# Nanobody variants against a VRR-NUC domain-containing protein

The target was a VRR-NUC domain-containing protein.

Target sequence: MLENKFKTGLVRELKERFPGCMVVHLDPNEIQGIPDLLVLYGTTWGALEGKKSATASHRPNQNYYVQQMDEMSFAAFIYPENKEEVLNELARSFEAHGETCPPRSK

Starting nanobody, numbered sequentially rather than by an antibody scheme: QVQLQESGGGLVQPGGSLRLSCAASGFRFIISPMSWVRQAPGEGREWVSDISHNGDRTFYADSVKGRFTIARDNVKNTLYLLMDSLKSDDTAVYYCARAFYFSRTADEDYYSHWGQGTQVTVSS

A model of the two together, with the target as the first chain:
């Protein structure tokens, strides 16, 4: 699967799973290695770095920022193989911060 | 606080078996790939095995294929290494490690966290 196709579908799925969320594309020219997507939901957030597969290489700065941002709230690498589990964990993080997530369709 | 605690090492005769365990806490284990890496005395670290977040994909170094089995229990947040047909060359400290991705390398830059290790000694 092409990485761009995966990321486009991911944004759509985020809006369906978390109605009213804002999905913001973060600028790598400001902070090199920052995760690509910031999902704002109610009073909390999660950051996601999309990869084309579980075996896709990571830049060292990406590893650093995903780790640091996950300690602040939620951050993860997301790819087709782990997408469902990551989105479930994101929902749990939102709920732990006092947000209500609708039941998953299907 | 991320913690990885290995256990199950010990002294075993050639041809014997051991099961290593790694208790994980402080991170989202269920979405994390995991690895075993070992270090023999006076040697560099050697990648042993990788497992995907849900366990559906596994990879092994050629030196352990057919003898070692990596497994995980995502309910108990525990990683395992089942070692059969042990040889003296398997003598090492075995480390549990949280991987960023399937690197098939022992390079520390590819791992976010490491356990303290458990000693496996294979001798007659």
């Amino acid at each position: 699967m092409l990485e761009n196709k995966f990321k486009t579908g991911l944004v759509r799925e985020l809006k369906e799973r978390f109605p009213g969320c804002m999905v913001v594309h973060l600028d790598p020219n400001e902070i090199q290695g920052i995760p690509d997507l910031l999902v704002l939901y109610g009073t909390t957030w999660g950051a996601l770095e999309g990869k084309k597969s579980a075996t896709a290489s990571h830049r060292p700065n990406q590893n650093y920022y995903v780790q640091q941002m996950d300690e602040m709230s939620f951050a993860a690498f997301i790819y087709p193989e782990n997408k469902e589990e990551v989105l479930n964990e994101l929902a749990r993080s939102f709920e732990a911060h006092g947000e209500t997530c609708p039941p998953r369709s299907k | 606080q991320v913690q990885l605690q290995e256990s199950g090492g010990g002294l075993v005769q050639p041809g014997g078996s051991l099961r290593l365990s790694c208790a994980a806490s402080g991170f989202r284990f269920i979405i994390s790939p995991m690895s075993w890496v070992r270090q023999a005395p006076g040697e560099g670290r050697e990648w042993v095995s990788d497992i995907s977040h849900n366990g559906d994909r596994t990879f092994y170094a050629d030196s352990v294929k057919g003898r070692f089995t990596i497994a995980r229990d995502n309910v108990k947040n525990t990683l395992y290494l089942l070692m059969d047909s042990l040889k003296s060359d398997d003598t090492a400290v075995y480390y549990c490690a949280r991987a960023f991705y399937f690197s098939r390398t022992a390079d520390e830059d590819y791992y976010s966290h490491w356990g303290q290790g458990t000693q496996v000694t294979v001798s007659s």

All structures and binding outcomes here were computed predictions, and none was measured.

## CDR3 and CDR2 near target His58 and Asn63

Step 1. The predicted binding outcome for Y101K, compared with the starting design, was a wash. In CDR3, Tyr101 had rested against target Ser57 and His58, and lysine kept both contacts while also reaching Ala56. The aromatic ring therefore seemed dispensable. The starting design remained the incumbent.

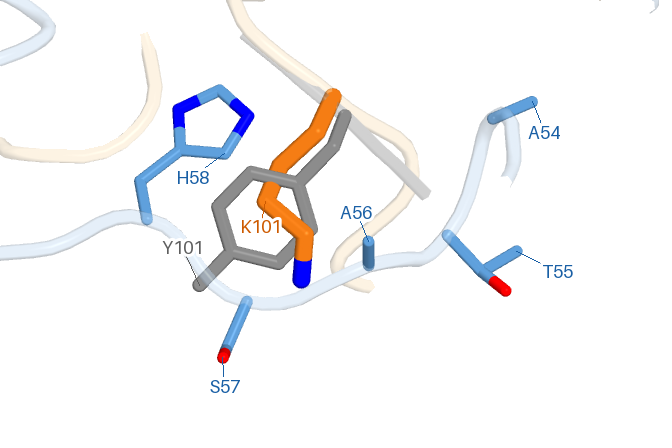
Y101K beside target Ala56, Ser57 and His58, with the old side chain in gray, the new one in orange and target residues in blue. Throughout, dashed lines are the polar contacts of just the one model drawn; only those that persist from model to model count as bonds in the text.

Step 2. F100N appeared detrimental to predicted binding. Phe100 in CDR3 had leaned on Asn63 in a target helix, and with asparagine the complex could not be modelled reliably. A small polar amide probably could not supply the broad packing surface of the ring, and Phe100 was kept.

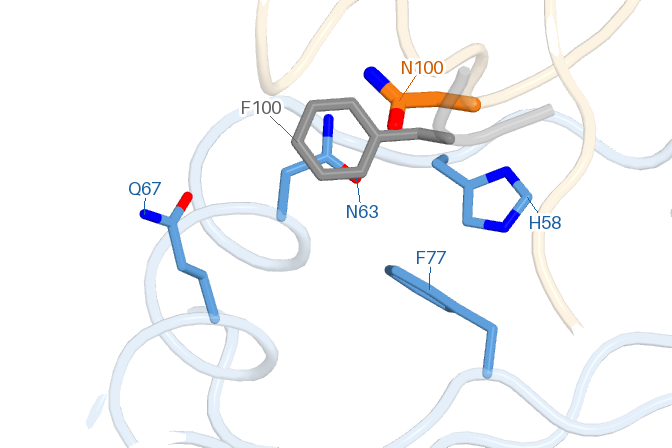
F100N with target His58, Asn63, Gln67 and Phe77.

Step 3. The S52N/Y101G change seemed to hurt modelled binding. Ser52 in CDR2 had made no consistent contact with the target, while Tyr101 had lain against target Ser57 and His58. The variant had no dependable placement, so the contacts could not show which replacement was responsible. The pair was dropped.

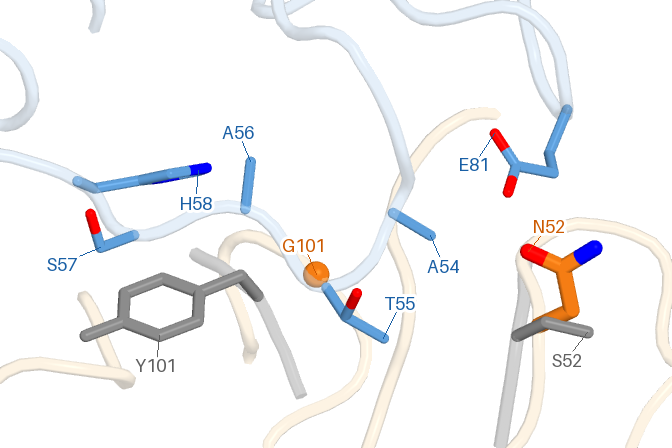
S52N/Y101G with the target stretch from Ala54 to His58, and Glu81.

## CDR1 against target Asp70, Val86 and Glu89

Step 4. Engineered into the incumbent, R28L/I31L loosened predicted binding. In CDR1, Arg28 had formed a salt bridge with target Asp70 and lain along Phe74 and Glu89, while Ile31 had sat against target Glu85 and Val86. Leucine cannot form that bridge, but the variant's position was uncertain and this step alone could not separate the replacements. Neither was kept.

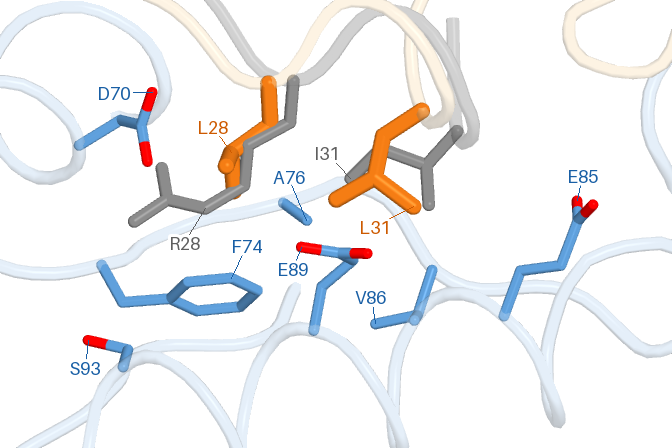
R28L/I31L among target Asp70, Phe74, Glu85, Val86 and Glu89.

Step 5. For computed binding, I31L alone was inconsequential. Leucine met target Glu85 and Val86 as isoleucine had, and added Glu89. Since this similar aliphatic side chain was tolerated, R28L was the likely source of the previous loss. The incumbent kept Ile31.

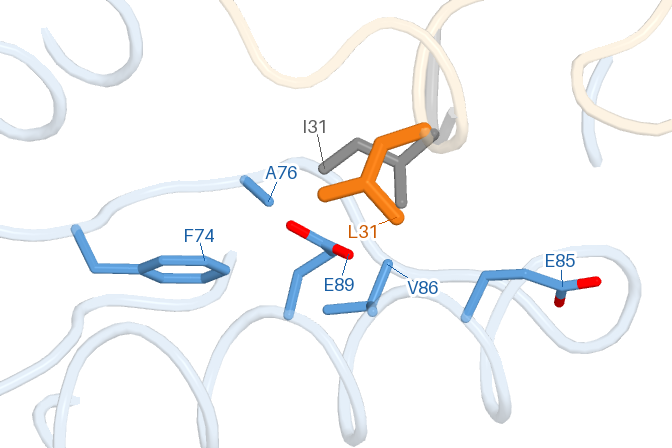
I31L facing target Glu85, Val86 and Glu89.

Step 6. Against the incumbent, the predicted outcome for R28L/I31F was a loss. The pair removed the arginine that had bridged to target Asp70 and put a bulkier ring where Ile31 had met target Glu85 and Val86. No trustworthy complex emerged, and the pair was discarded. The result again suggested a need for Arg28, leaving the effect of Phe31 unresolved.

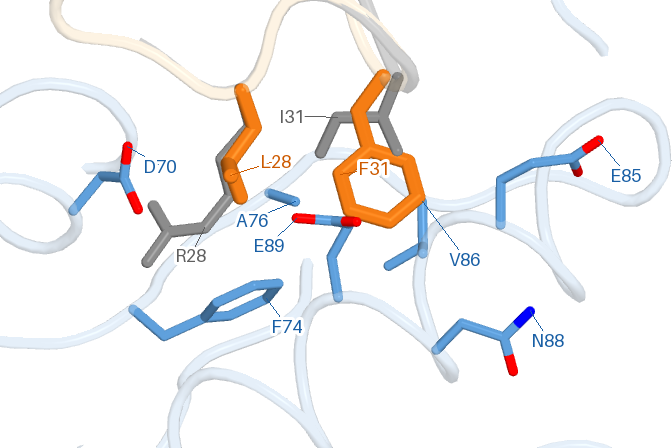
R28L/I31F laid onto the earlier design's pose, near target Asp70, Phe74, Val86 and Glu89.

## CDR3 and CDR2 along target Ala54 to Gln67

Step 7. Y101G/Y110Q appeared highly beneficial to predicted binding, and the variant became the incumbent. Both positions lay in CDR3. Gly101 only grazed target His58, where tyrosine had pressed against Ser57 and His58. Tyr110 had lacked a steady contact, whereas Gln110 brushed target His58, Pro60 and Asn63.

The firmer new contacts came from neighbours. Binder Phe100 gained a backbone hydrogen bond to target His58 and packing against Gln67, and binder Asp109 settled onto target Pro60. The smaller side chains may have let CDR3 seat more closely. Neither replacement could take the credit alone, particularly as Y101G had been part of a losing pair in step 3.

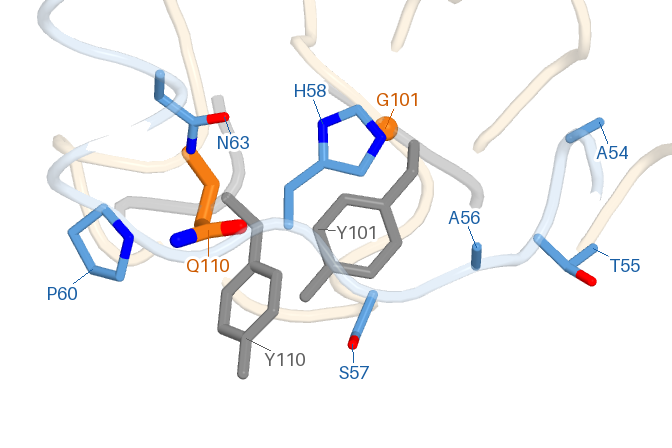
Y101G/Y110Q with target Ser57, His58, Pro60 and Asn63.

Step 8. The R57E/F102S change seemed to do nothing for modelled binding and was not adopted. Arg57 in CDR2 had bridged to target Glu81 in the starting design, but in the incumbent it only skimmed Thr55. Glu57 brought a like charge near target Glu81, and Ser102 in CDR3 kept just a trace of the contact Phe102 had made with target Ala54 and Thr55. Binder Phe100 also lost its hydrogen bond to target His58. New packing, of binder Ile31 against target Glu89 and binder Phe59 against target Thr55, may have offset these costs.

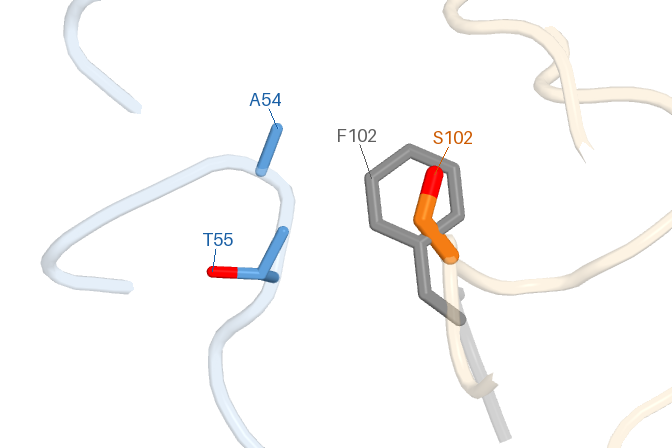
F102S beside target Ala54 and Thr55.

Step 9. Built into the incumbent, D109A/S112D greatly loosened predicted binding and was rejected. In CDR3, Asp109 had rested on target Pro60 and made a backbone hydrogen bond to Asn63, while Ser112 had lightly touched target Gln67. The variant could not be placed with confidence. Trimming residue 109 may have unsettled the loop, or the new charge at 112 may have been poorly accommodated.

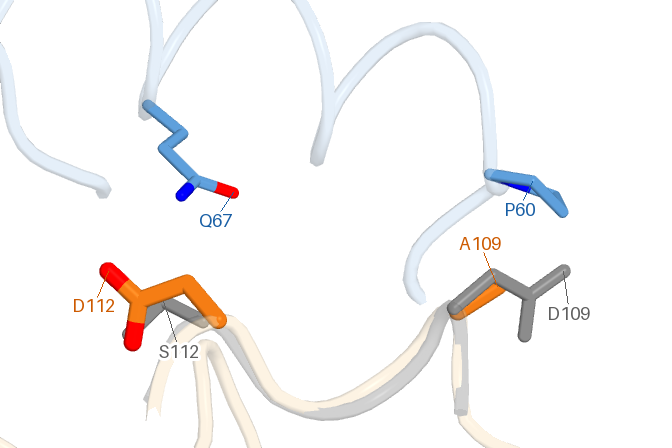
D109A/S112D laid onto the earlier design's pose, with target Pro60 and Gln67.

## The acidic face from target Glu81 to Glu89 and the loop around Thr55 and His58

Step 10. For computed binding, I30G/H53F was very harmful, and the incumbent stood. Gly30 in CDR1 lost the contact isoleucine had made with target Glu89, although binder Ile31 picked that residue up. In CDR2, Phe53 still covered target Glu81, Asn82 and Glu85, but lacked the histidine's hydrogen bond to the Glu81 backbone. A nonpolar ring plausibly suited this polar patch poorly, though glycine could also have made CDR1 too flexible.

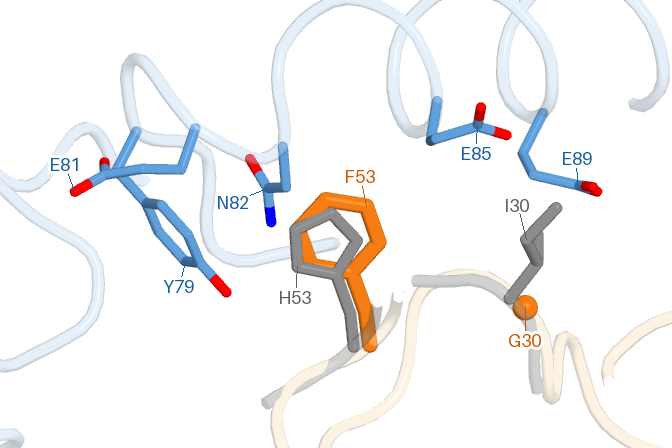
I30G/H53F with target Glu81, Asn82, Glu85 and Glu89.

Step 11. The predicted outcome for Q110H, relative to the incumbent, was a loss. Gln110 in CDR3 had lightly met target His58, Pro60 and Asn63, but histidine reached only Asn63, and binder Asp109 came away from target Pro60. The flexible amide probably fitted this spot better than a rigid ring, which also agreed with the gain seen when Tyr110 was replaced. Gln110 stayed.

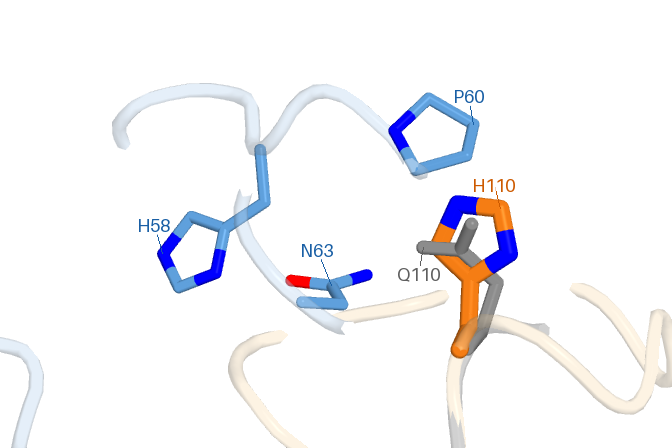
Q110H near target His58, Pro60 and Asn63.

Step 12. I31E/R57L appeared severely detrimental to predicted binding, and the pair was set aside. Binder Ile31 had nestled against target Glu85 and Val86, while binder Arg57 had only a glancing contact with target Thr55. No reliable arrangement was found for the variant. A carboxylate beside a valine and among glutamates was a plausible cause, but this step did not isolate it.

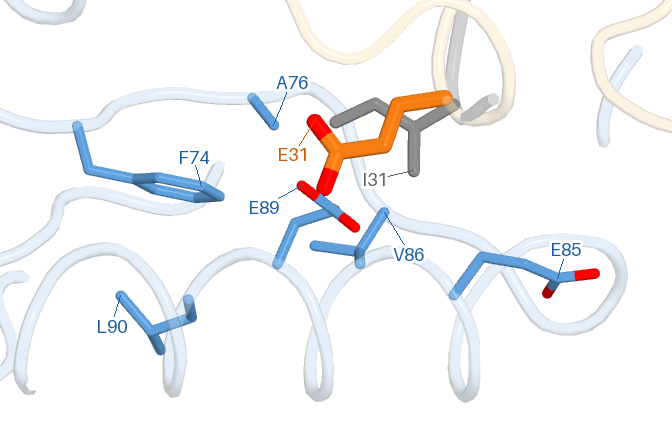
I31E laid onto the earlier design's pose, among target Phe74, Glu85, Val86 and Glu89.

Step 13. The R57L change alone seemed to help modelled binding and was carried forward. Leu57 in CDR2 brushed target Ala54 as well as Thr55, a difference too small to explain the gain clearly. The result did point to I31E as the damaging replacement in step 12.

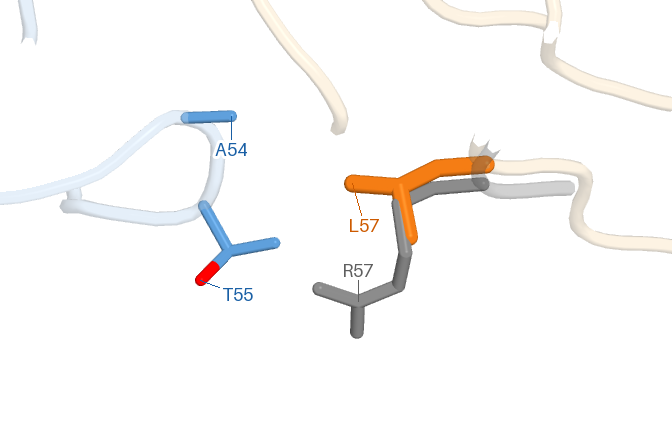
R57L beside target Ala54 and Thr55.

Step 14. Added to the incumbent, I30T/F102L tightened predicted binding, and both replacements were kept. In CDR1, Thr30 formed a hydrogen bond to target Glu89, which isoleucine had merely lain against. In CDR3, Leu102 held on to target Ala54 but gave up Thr55, which binder Phe59 now covered. Binder Phe100 gained packing against target His58, and binder Gln110 hydrogen bonded to that residue's backbone. The hydroxyl may have suited the acidic helix, and the smaller leucine may have let its neighbours close in, but their shares could not be separated.

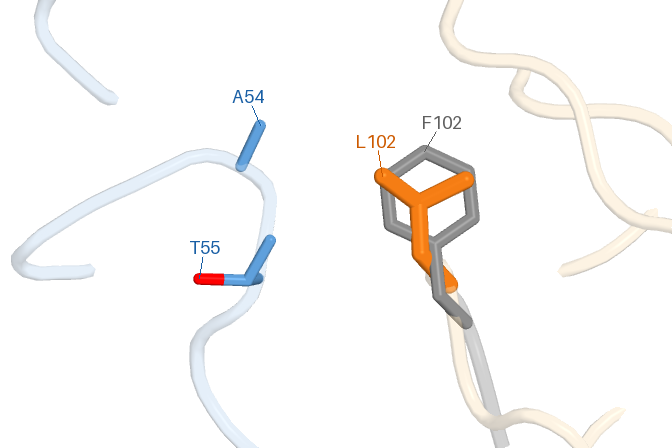
F102L next to target Ala54 and Thr55.

Step 15. For computed binding, N54Y/F59S was very harmful and was not retained. In CDR2, Asn54 had skimmed target Glu81 and Glu85, whereas tyrosine grazed only Glu85. Ser59 lost the ring's contact with target Thr55, and binder His53 lost its hydrogen bond to the backbone of target Glu81. Either replacement could have been responsible. The same bond had vanished in step 10, which suggested that it mattered.

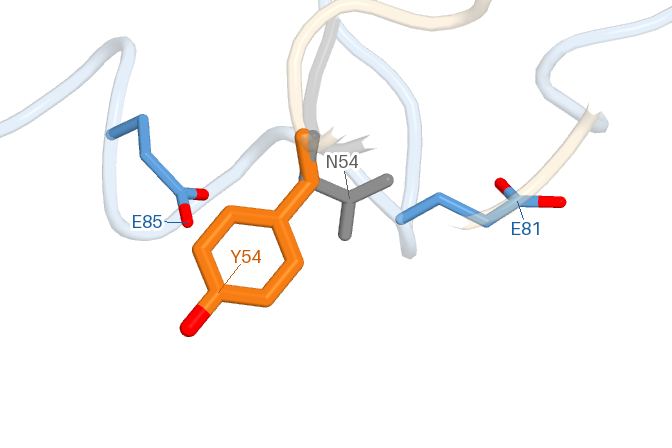
N54Y near target Glu81 and Glu85.

Step 16. Compared with the incumbent, the predicted outcome for I31R/F100Y was a large loss. Binder Ile31 had fitted against target Glu85, Val86 and Glu89. Binder Phe100 had lain among target His58, Asn63, Gln67 and Phe77, with a backbone hydrogen bond to His58. The variant gave no credible complex and was dropped. Arginine may have been too long or polar despite the nearby acids, or the tyrosine hydroxyl may have crowded a snug site.

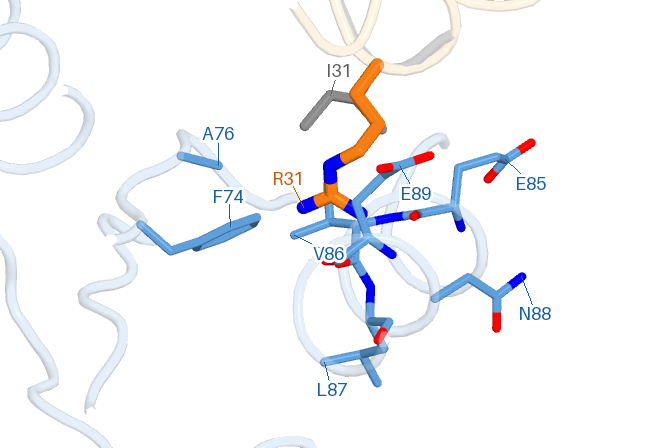
I31R laid onto the earlier design's pose, with target Phe74, Glu85, Val86 and Glu89.

## The whole interface

The best design was the incumbent from step 14, carrying I30T/R57L/Y101G/F102L/Y110Q. Its predicted binding was far better than that of the start, and its interface was modelled with confidence.

Final sequence: QVQLQESGGGLVQPGGSLRLSCAASGFRFTISPMSWVRQAPGEGREWVSDISHNGDLTFYADSVKGRFTIARDNVKNTLYLLMDSLKSDDTAVYYCARAFGLSRTADEDQYSHWGQGTQVTVSS

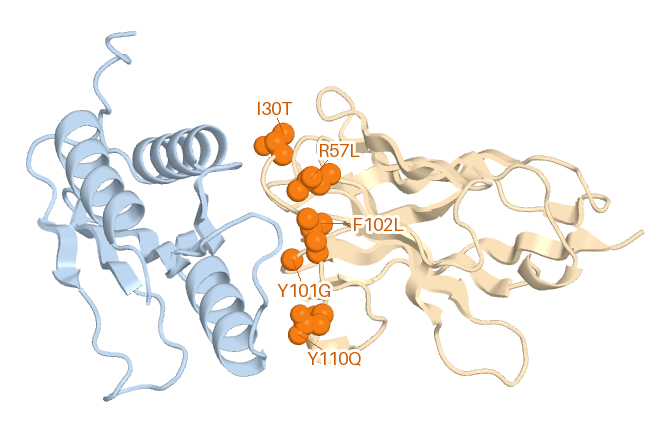
The whole final complex, with the target in pale blue, the binder in pale orange and the side chains that differ from the start as orange spheres.

On the target's acidic face, the predictions favored a mix of charge pairing, hydrogen bonding and aliphatic packing. Binder Arg28 and Arg98 formed salt bridges with target Asp70, although Arg98 was never varied. Binder Thr30 hydrogen bonded to target Glu89, and binder His53 to target Glu85 and the Glu81 backbone. At binder position 31, isoleucine or leucine suited the surface around target Val86.

Around target His58, the predictions favored a CDR3 with Phe100 as its main packing residue, Asp109 against target Pro60 and Asn63, and Gly101 together with Gln110. Beside target Ala54 and Thr55, they favored the hydrophobic binder residues Leu57, Phe59 and Leu102, though positions 57 and 102 tolerated other chemistry.

The predictions argued against asparagine at binder position 100, histidine at 110 and, by inference, leucine at 28 or an acid at 31. With less certainty, since these were tried only in pairs, they also argued against I31R/F100Y and against disturbing binder His53, Phe59 or Asp109.